Shaping an antibody Fv against a bacterial IclR-type helix-turn-helix protein

The target was a bacterial protein annotated as containing an IclR-type helix-turn-helix domain, and the sequence used may represent just one domain. The site comprised two helical stretches, neighbouring loops and the C-terminal tail. All structures were models, and every effect on binding described here came from a calculation rather than an experiment.

Target sequence: MSGAAVARVLNSLQEEGGLMGTDIAALTDVSKTTVHRWLTGKAAPQPKSELIISDLNYVVQKLRDYYKPENIRLWLHSRHPQLNGERAIDLIHENRTDEVLTIIARLDADAFV

Starting Fv: VH: EVKLVESGGGLVKPGGSLKLSCAASGFTIKNKPMSWVRQTPEKRLEWVATIFGSENYIYSLDSVKGRFTFFRDNARNTLYLQMSSLRSEDTAMYFCSRRDLETQSSYWGQGTLVTVSS VL: DVLMTQTPLSLPVGLGDQASISCRSSQSLVDSDGTTYLEWYLQKPGQSPKLLIYKASNRASGVPDRFSGSGSGTDFTLKISRVEAEDLGVYYCFQKKHVPPTFGGGTKLEIK

Predicted starting complex, target first:
């Protein structure tokens, strides 16, 4: 991703997903200053961080259908029985985003009619 | 509070077109799943489509793909169904609905009648 | 497509009696987490359908406790313990585990 493209995604995560810079910093194992540089387009994330950001963005875009931004942030940080009591944000950090997407698909099924 | 009002139905010949509207009040439709359901003259209920927050997540009956287009206007808080190449089997009362997953509430409009007849 | 079969098609009942409506699906409606994607709707004359039961057994808000849903897998039952005049109409079961989501053919509840 280009620096401008990453900045757009990160701004979307804050506006649509309710995430703070501190949440993104914790998720990607970097400082708040590093996240700020990404947000302003002055730096680009390393490939590992870019993957995590991309996965998070995909999850947030799915959750927008169901929750307001503050509740998306809450959902990501909450423990879910369907995830064996784990937090979605931790699974995303661990490259286990597919498990998170599986339970989101159940929300999609629930949304019909 | 929450209200859905369908409009735009009417009598149309086979091959014709109609544009249905679903005007929402009491909530904003932006990024919310919305469905179209139709009821035939025989009183059978048939799901037609569910429109998720983006165009990448539109599910619809195979029989309406390529003929029905679904879109929303967030500024008017209105969901649209553009129908084309209409067939007699499309004759039905068309409802829009919304499911609120936080409360499990299901809201339906009153429906708008589409009659496809020679 | 998942076929939803309701019986009976018409159910005459006395006020105060129990009513029981059956719905059978051609495929299991239970997801791997144990959730069952079966719903019941009531359509009263001249009205749009109204949700009664979701996830097989949970009453929607404002639905009286004389309505109960039960079943699992492919066999489901809606019971009305003491039928009232306001309960008259057509009852539809609905599955939404499988795409396309599909309705049953309806059961008309009517007074003897």
């Amino acid at each position: 991703m280009s620096g401008a493209a990453v900045a757009r995604v990160l701004n979307s995560l804050q506006e649509e997903g309710g995430l703070m810079g501190t949440d993104i910093a914790a998720l990607t194992d970097v400082s708040k200053t590093t996240v700020h540089r990404w947000l302003t387009g002055k730096a680009a994330p390393q490939p590992k961080s870019e993957l995590i950001i991309s996965d998070l963005n995909y999850v947030v875009q799915k959750l927008r259908d169901y929750y307001k931004p503050e509740n998306i942030r809450l959902w990501l940080h909450s423990r879910h029985p369907q995830l064996n009591g784990e937090r979605a944000i931790d699974l995303i950090h661990e490259n286990r985003t597919d498990e998170v997407l599986t339970i989101i698909a159940r929300l999609d099924a629930d949304a019909f009619v | 509070e929450v209200k859905l009002v369908e409009s735009g139905g009417g009598l149309v010949k086979p091959g014709g077109s109609l544009k249905l509207s679903c005007a929402a009040s009491g909530f904003t439709i932006k990024n919310k799943p919305m469905s179209w359901v139709r009821q035939t003259p025989e009183k059978r209920l048939e799901w037609v489509a569910t429109i998720f927050g983006s165009e990448n997540y539109i599910y619809s009956l195979d029989s309406v793909k390529g003929r029905f287009t679904f879109f929303r206007d967030n500024a008017r808080n209105t969901l649209y169904l553009q129908m084309s190449s209409l067939r007699s089997e499309d004759t039905a009362m068309y409802f829009c609905s919304r499911r609120d997953l936080e409360t499990q509430s299901s809201y339906w409009g009153q429906g708008t009648l589409v009659t496809v007849s020679s | 497509d998942v076929l939803m079969t309701q019986t009976p098609l018409s159910l005459p009942v006395g006020l105060g009696d129990q009513a029981s409506i059956s719905c059978r699906s051609s495929q299991s409606l239970v997801d791997s987490d144990g959730t069952t994607y079966l719903e019941w709707y009531l359509q009263k004359p001249g009205q749009s359908p109204k949700l009664l039961i979701y996830k097989a057994s949970n009453r929607a808000s404002g639905v009286p406790d004389r309505f109960s849903g039960s079943g699992s897998g492919t066999d489901f039952t809606l019971k009305i313990s003491r039928v009232e005049a306001e309960d008259l109409g057509v009852y539809y079961c609905f599955q939404k585990k499988h795409v396309p989501p599909t309705f049953g053919g309806g059961t008309k509840l009517e007074i003897k």

Binder residues are marked HC (heavy chain) or LC (light chain), and unmarked residues belong to the target. Numbering runs sequentially along each chain, not by an antibody scheme. In the starting model, Phe112 and Val113 sat between the two variable domains, the HC loops lay against Arg64 to Tyr67, and LC CDR1 met Arg106. Each round was built on the current lead and compared with it.

Engineered into the starting Fv in round 1, HC p.Arg99Gln + HC p.Leu101Tyr + HC p.Ser106Leu + LC p.Lys96Arg greatly loosened predicted binding. HC Arg99 had hydrogen-bonded to the Val113 backbone, with HC Ser106 nearby, and HC Leu101 had rested on Tyr66, Leu107, Asp110 and Ala111. LC Lys96 had formed a salt bridge with Asp110 and bonded to the Asp110 and Phe112 backbone. The variant could not be placed reliably, so the cause remained open.

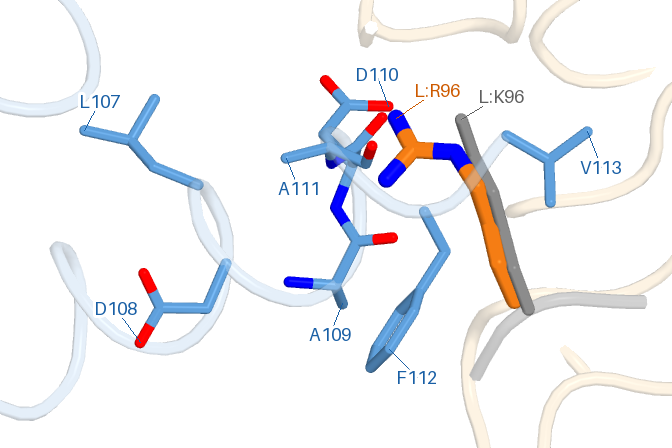
LC p.Lys96Arg near target Leu107 to Val113, with the variant overlaid on the earlier pose, the old side chain gray, the new one orange and target residues blue. Here and below, any dashes link polar atoms that lie close in one sampled model; only those that persist from model to model count as bonds in the text.

In round 2, with LC p.Asp33Tyr + LC p.Lys96Phe, modelled recognition of the target was much poorer, and no dependable pose emerged. Aromatic rings had replaced the charged partners of Arg106 and Asp110, and neither ring could recreate a salt bridge.

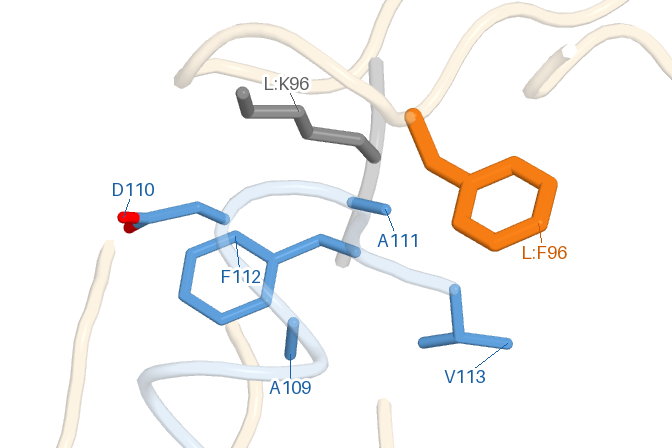
LC p.Lys96Phe beside target Ala109 to Val113.

In round 3, HC p.Pro33Ser + HC p.Leu101Phe appeared to compromise predicted binding. Both original residues had contacted Tyr66 and Ala111, from CDR1 and CDR3 respectively. A polar serine and a larger ring may have fitted that shared surface badly, though the placement was too uncertain to tell.

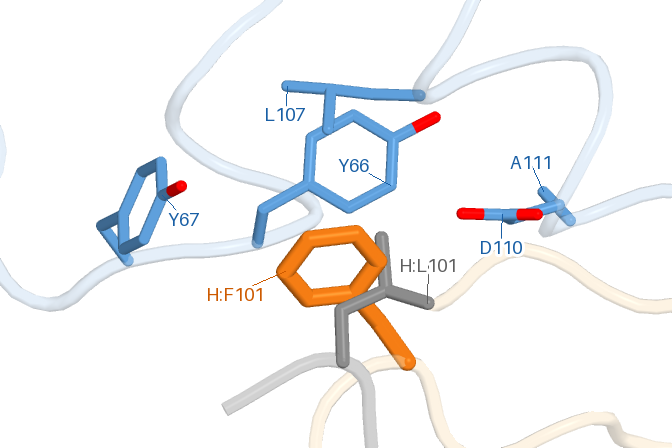
HC p.Leu101Phe among target Tyr66, Tyr67, Leu107, Asp110 and Ala111.

For HC p.Asn31Tyr + HC p.Thr50Trp in round 4, computed affinity declined steeply, leaving no trustworthy complex. HC Asn31 had lain against Arg64, and HC Thr50 against Phe112. A tryptophan could plausibly have filled space that the target's phenylalanine needed.

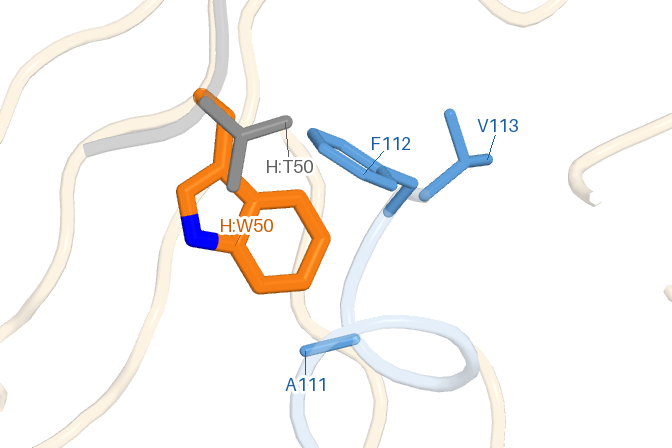
HC p.Thr50Trp next to target Ala111, Phe112 and Val113.

As for HC p.Asn31Tyr + HC p.Lys32Ser in round 5, the binder was predicted to bind better and became the current lead. HC Tyr31 left Arg64 for Tyr67, Lys68 and Pro69 and made a main-chain hydrogen bond with Tyr67. HC Ser32 had no stable contact, whereas the lysine had grazed Asp65. Nearby, HC Phe52 gained Tyr66 and HC Tyr59 bonded to Asp108, although a few packing contacts went. The broad tyrosine ring probably suited its new surface, which made HC Trp50 the likelier problem in round 4.

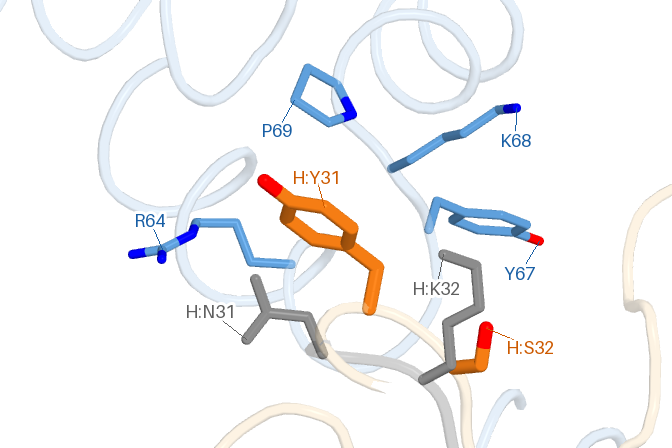
HC p.Asn31Tyr + HC p.Lys32Ser by target Arg64, Tyr67, Lys68 and Pro69, with the old binder overlaid on the new pose.

Introduced in round 6, HC p.Tyr31Gln + LC p.Lys96Tyr sharply weakened modelled binding, and the pose became unreliable. The pair removed both the ring on Tyr67 to Pro69 and the amine that had bonded to the backbone of the target's tail.

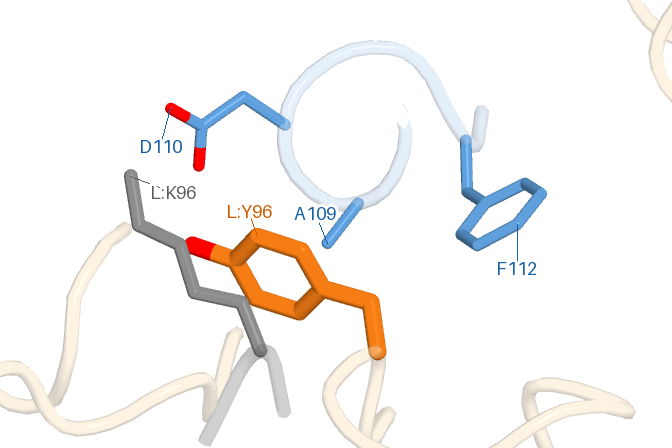
LC p.Lys96Tyr alongside target Ala109, Asp110 and Phe112.

In the round 7 variant, HC p.Tyr57Leu + LC p.Lys96Arg, predicted recognition was poorer. HC Tyr57 had contacted Asp65 and hydrogen-bonded to Asp108, while the nonpolar leucine only brushed these acids. LC Arg96 kept the charge but bonded to the backbone of Ala109 and Asp110 instead of Asp110 and Phe112, and LC Lys55 lost its salt bridge to Asp110. Either mutation could have been responsible.

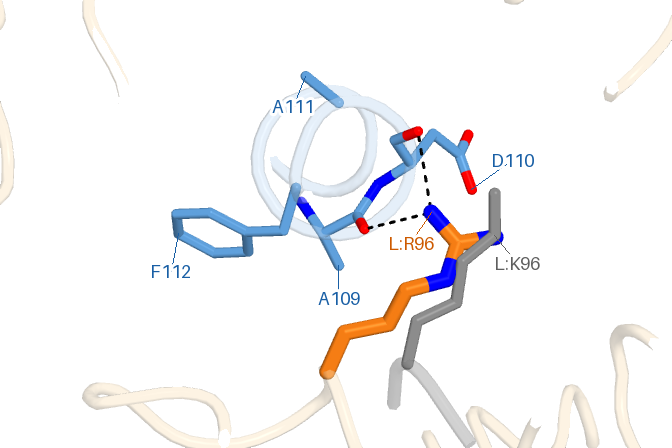
LC p.Lys96Arg with target Ala109 to Phe112.

In round 8, HC p.Ser54Arg + HC p.Ser97Trp + HC p.Leu101Val + LC p.Asp33Leu appeared to compromise computed binding severely. Bulky residues replaced serines at Asp65 and near Val113, the leucine against Tyr66 and Tyr67 was shortened, and Arg106 lost an acidic partner. Without a credible pose, these effects could not be separated.

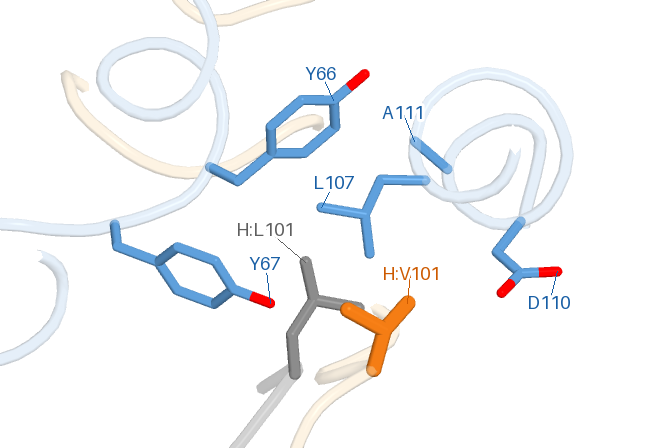
HC p.Leu101Val amid target Tyr66, Tyr67, Leu107, Asp110 and Ala111.

For round 9, HC p.Tyr31Asn + HC p.Met34Leu, predicted affinity declined. HC Asn31 returned to Arg64, and HC Pro33 and HC Phe52 both lost Tyr66, despite some new contacts at Asp65 and Lys62. HC position 34 had no lasting target contact in either form. Since HC Ser32 was still present, this pointed to the tyrosine as the useful part of round 5, although an indirect effect of HC Leu34 remained possible.

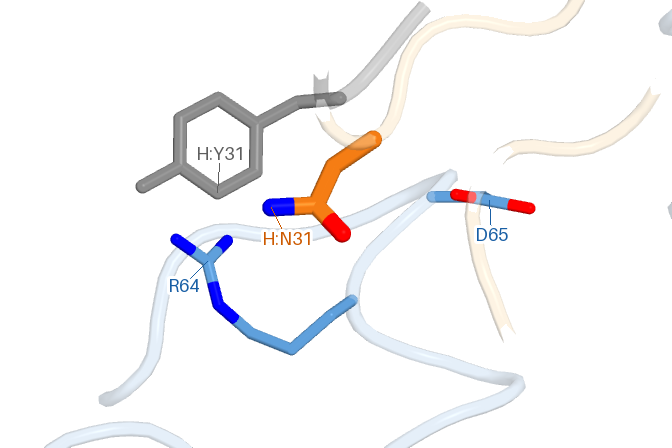
HC p.Tyr31Asn near target Arg64 and Asp65, with the old binder overlaid on the new pose.

With HC p.Glu55Ser + HC p.Tyr57Arg in round 10, the binder ended up binding better in the model and took over as the current lead. HC Glu55 had made no consistent contact, but the serine bonded to Asp65 through both backbone and side chain. HC Arg57 formed salt bridges with Asp65 and Asp108 and a hydrogen bond to Tyr66, while HC Ser54 engaged Arg64. Removing an acid and adding a base probably suited this acidic patch, though neither mutation was tested alone.

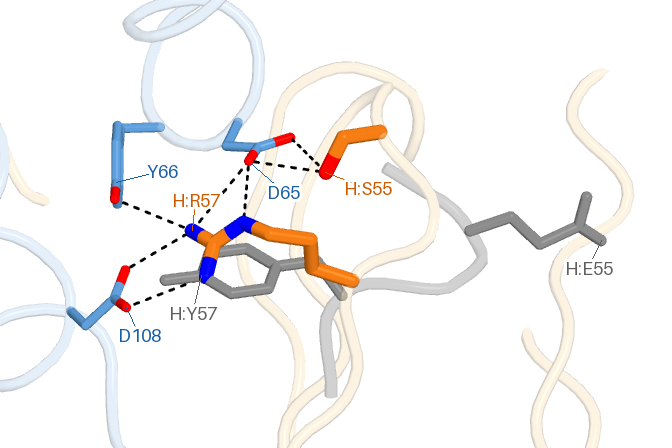
HC p.Glu55Ser + HC p.Tyr57Arg facing target Asp65, Tyr66 and Asp108.

Built into the current lead in round 11, HC p.Ser35Ala + HC p.Phe52Tyr + HC p.Gly53Arg + HC p.Arg57Glu greatly loosened predicted binding, and the model settled on no clear pose. HC Glu57 put a negative charge where arginine had bridged two acids, and HC Ala35 lacked the hydroxyl that had bonded to Val113. The other two mutations enlarged residues lying directly against Asp65 and may have crowded it.

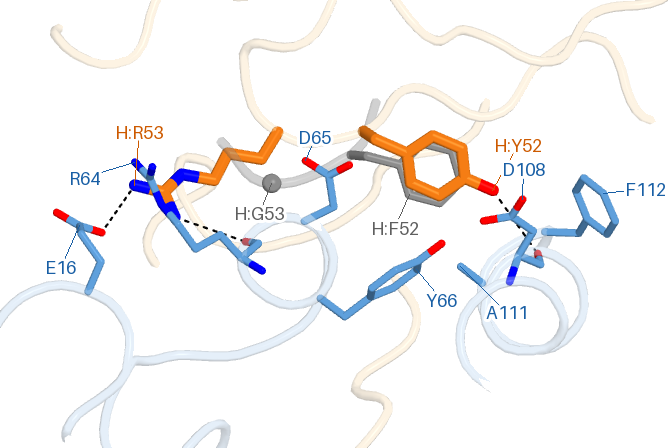
HC p.Phe52Tyr + HC p.Gly53Arg with target residues including Arg64, Asp65, Tyr66 and Asp108.

In round 12, with HC p.Ser54Ala + HC p.Asn56Ser + HC p.Ile58Thr + HC p.Gln104Asp, computed recognition was better, and this variant became the current lead. HC Ala54 kept the backbone bonds to Arg64 and Asp65 but gave up the serine's side-chain bond. HC Ser56 only skimmed Asp65, HC Thr58 and HC Asp104 held no contact, and the LC Lys55 salt bridge to Asp110 disappeared. The contacts did not explain the gain.

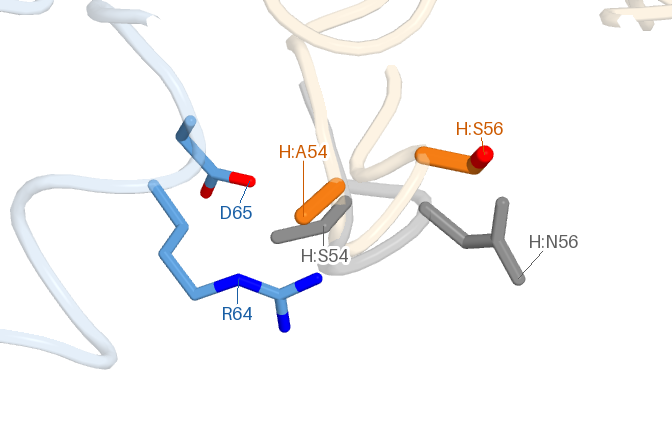
HC p.Ser54Ala + HC p.Asn56Ser beside target Arg64 and Asp65.

In round 13, HC p.Phe52Leu + LC p.Tyr37Arg appeared neutral for predicted binding and was not carried forward. HC Leu52 kept Asp65 and Tyr66 but no longer reached Asp108 or Ala111, and HC Arg57 lost its bonds to Asp65 and Tyr66. LC Arg37 stayed against Ala109 and added a salt bridge to Asp110, which may have offset those losses.

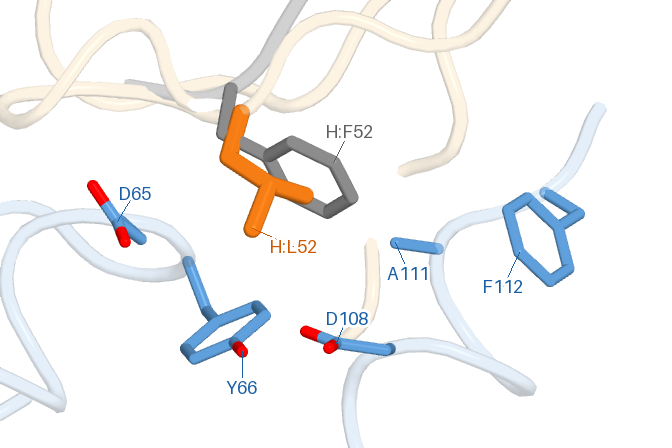
HC p.Phe52Leu with target Asp65, Tyr66, Asp108, Ala111 and Phe112.

For HC p.Ile29Val + HC p.Tyr31Asn + HC p.Ala54Ser + HC p.Ser55Glu in round 14, modelled affinity declined. HC Asn31 bonded to the Arg64 and Tyr67 backbone but did not cover Pro69. HC Ser54 lost Arg64, HC Glu55 let go of Asp65, and HC position 29 remained off the interface. The result fitted a preference for a ring at HC 31 and a small neutral residue at HC 55, without isolating either.

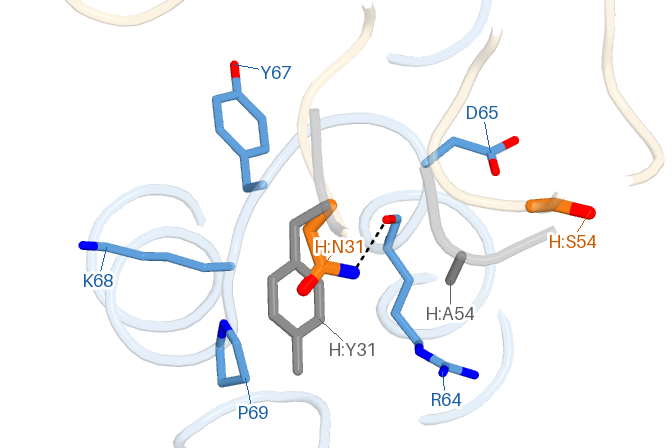
HC p.Tyr31Asn + HC p.Ala54Ser near target Arg64, Asp65 and Tyr67 to Pro69.

As for HC p.Tyr31Asp + HC p.Arg99Ala in round 15, the binder was expected to bind far worse. HC Asp31 made none of the tyrosine's contacts, and HC Ala99 retained Ala111 but lost both packing and hydrogen bonding to Val113. HC Pro33 and HC Phe52 also came off Tyr66. Loosening two separate parts of the site at once probably accounted for the size of the drop.

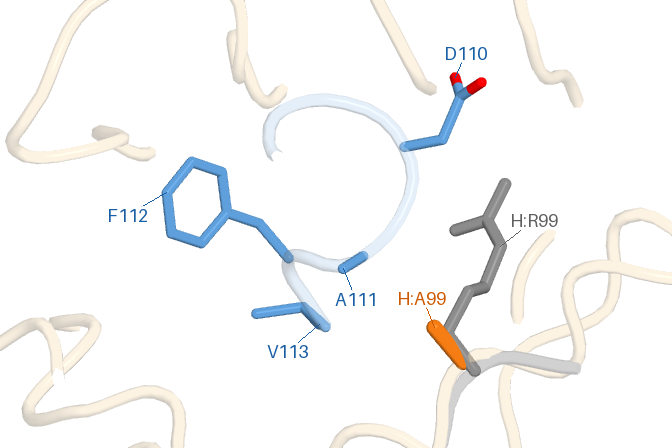
HC p.Arg99Ala by target Asp110 to Val113, with the old binder overlaid on the new pose.

Added in round 16, HC p.Pro33Leu + HC p.Ser35Trp + HC p.Leu101Gly + LC p.Val99Asp drastically weakened computed binding, with no convincing placement. Glycine removed the side chain spanning Tyr66, Tyr67, Leu107, Asp110 and Ala111, and HC Leu33 altered the packing beside it. Tryptophan brought bulk to Val113 and aspartate brought charge to Phe112, both plausibly poor fits.

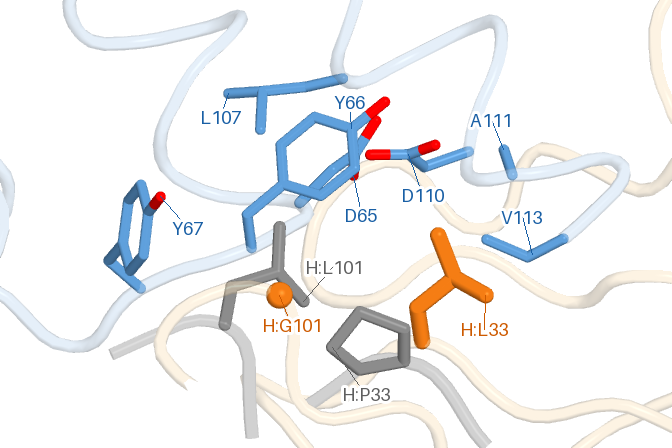
HC p.Pro33Leu + HC p.Leu101Gly with target residues including Tyr66, Tyr67, Leu107 and Ala111.

In the round 17 variant, HC p.Arg57Phe + HC p.Ser97Gly, predicted recognition was poorer. HC Phe57 kept none of the arginine's bonds to Asp65, Tyr66 and Asp108, as might be expected of a nonpolar ring facing acids. HC Gly97 lost a marginal contact with Val113, and HC Ser106 lost its bond to that residue, so both mutations may have contributed.

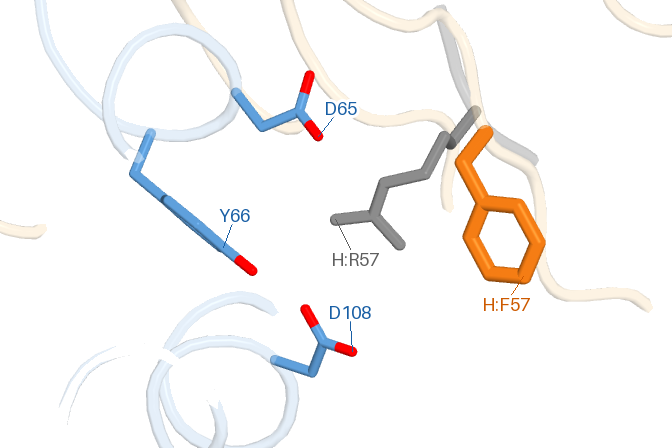
HC p.Arg57Phe opposite target Asp65, Tyr66 and Asp108.

The best design overall was therefore that of round 12, which had a confidently modelled interface and was predicted to bind far better than the start. It carried the HC mutations of rounds 5, 10 and 12 with an unchanged LC.

Final Fv: VH: EVKLVESGGGLVKPGGSLKLSCAASGFTIKYSPMSWVRQTPEKRLEWVATIFGASSRTYSLDSVKGRFTFFRDNARNTLYLQMSSLRSEDTAMYFCSRRDLETDSSYWGQGTLVTVSS VL: DVLMTQTPLSLPVGLGDQASISCRSSQSLVDSDGTTYLEWYLQKPGQSPKLLIYKASNRASGVPDRFSGSGSGTDFTLKISRVEAEDLGVYYCFQKKHVPPTFGGGTKLEIK

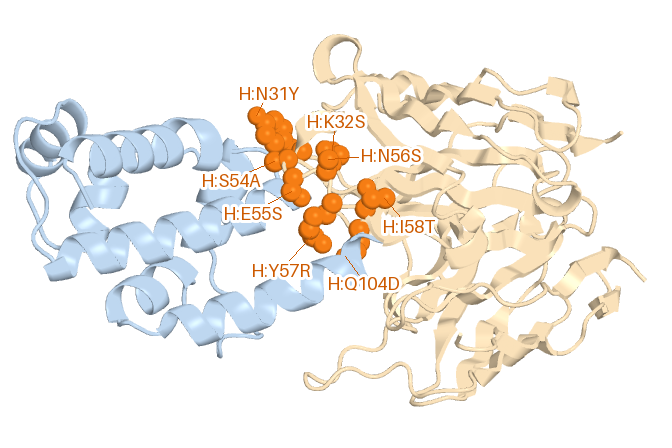
The final complex, with the target pale blue, the binder pale orange and side chains that differ from the start as orange spheres.

Bearing in mind that every mutation was tested alongside others, the predictions favored a tyrosine at HC 31 over Tyr67 to Pro69, an arginine at HC 57 between Asp65 and Asp108, and small neutral residues at HC 53 to 55 whose backbone could bond to Arg64 and Asp65. They favored keeping HC Pro33 and HC Leu101 against Tyr66 and Ala111, and the acidic LC Asp31 and LC Asp33 against Arg106. The tail was best served by a largely hydrophobic pocket around Phe112 and Val113, with HC Ser35, HC Arg99 and LC Lys96 bonding to its backbone. The models argued against tryptophan at HC 35, 50 or 97, aromatic rings at LC 96, acids at HC 55 or 57, and nonpolar residues at HC 57.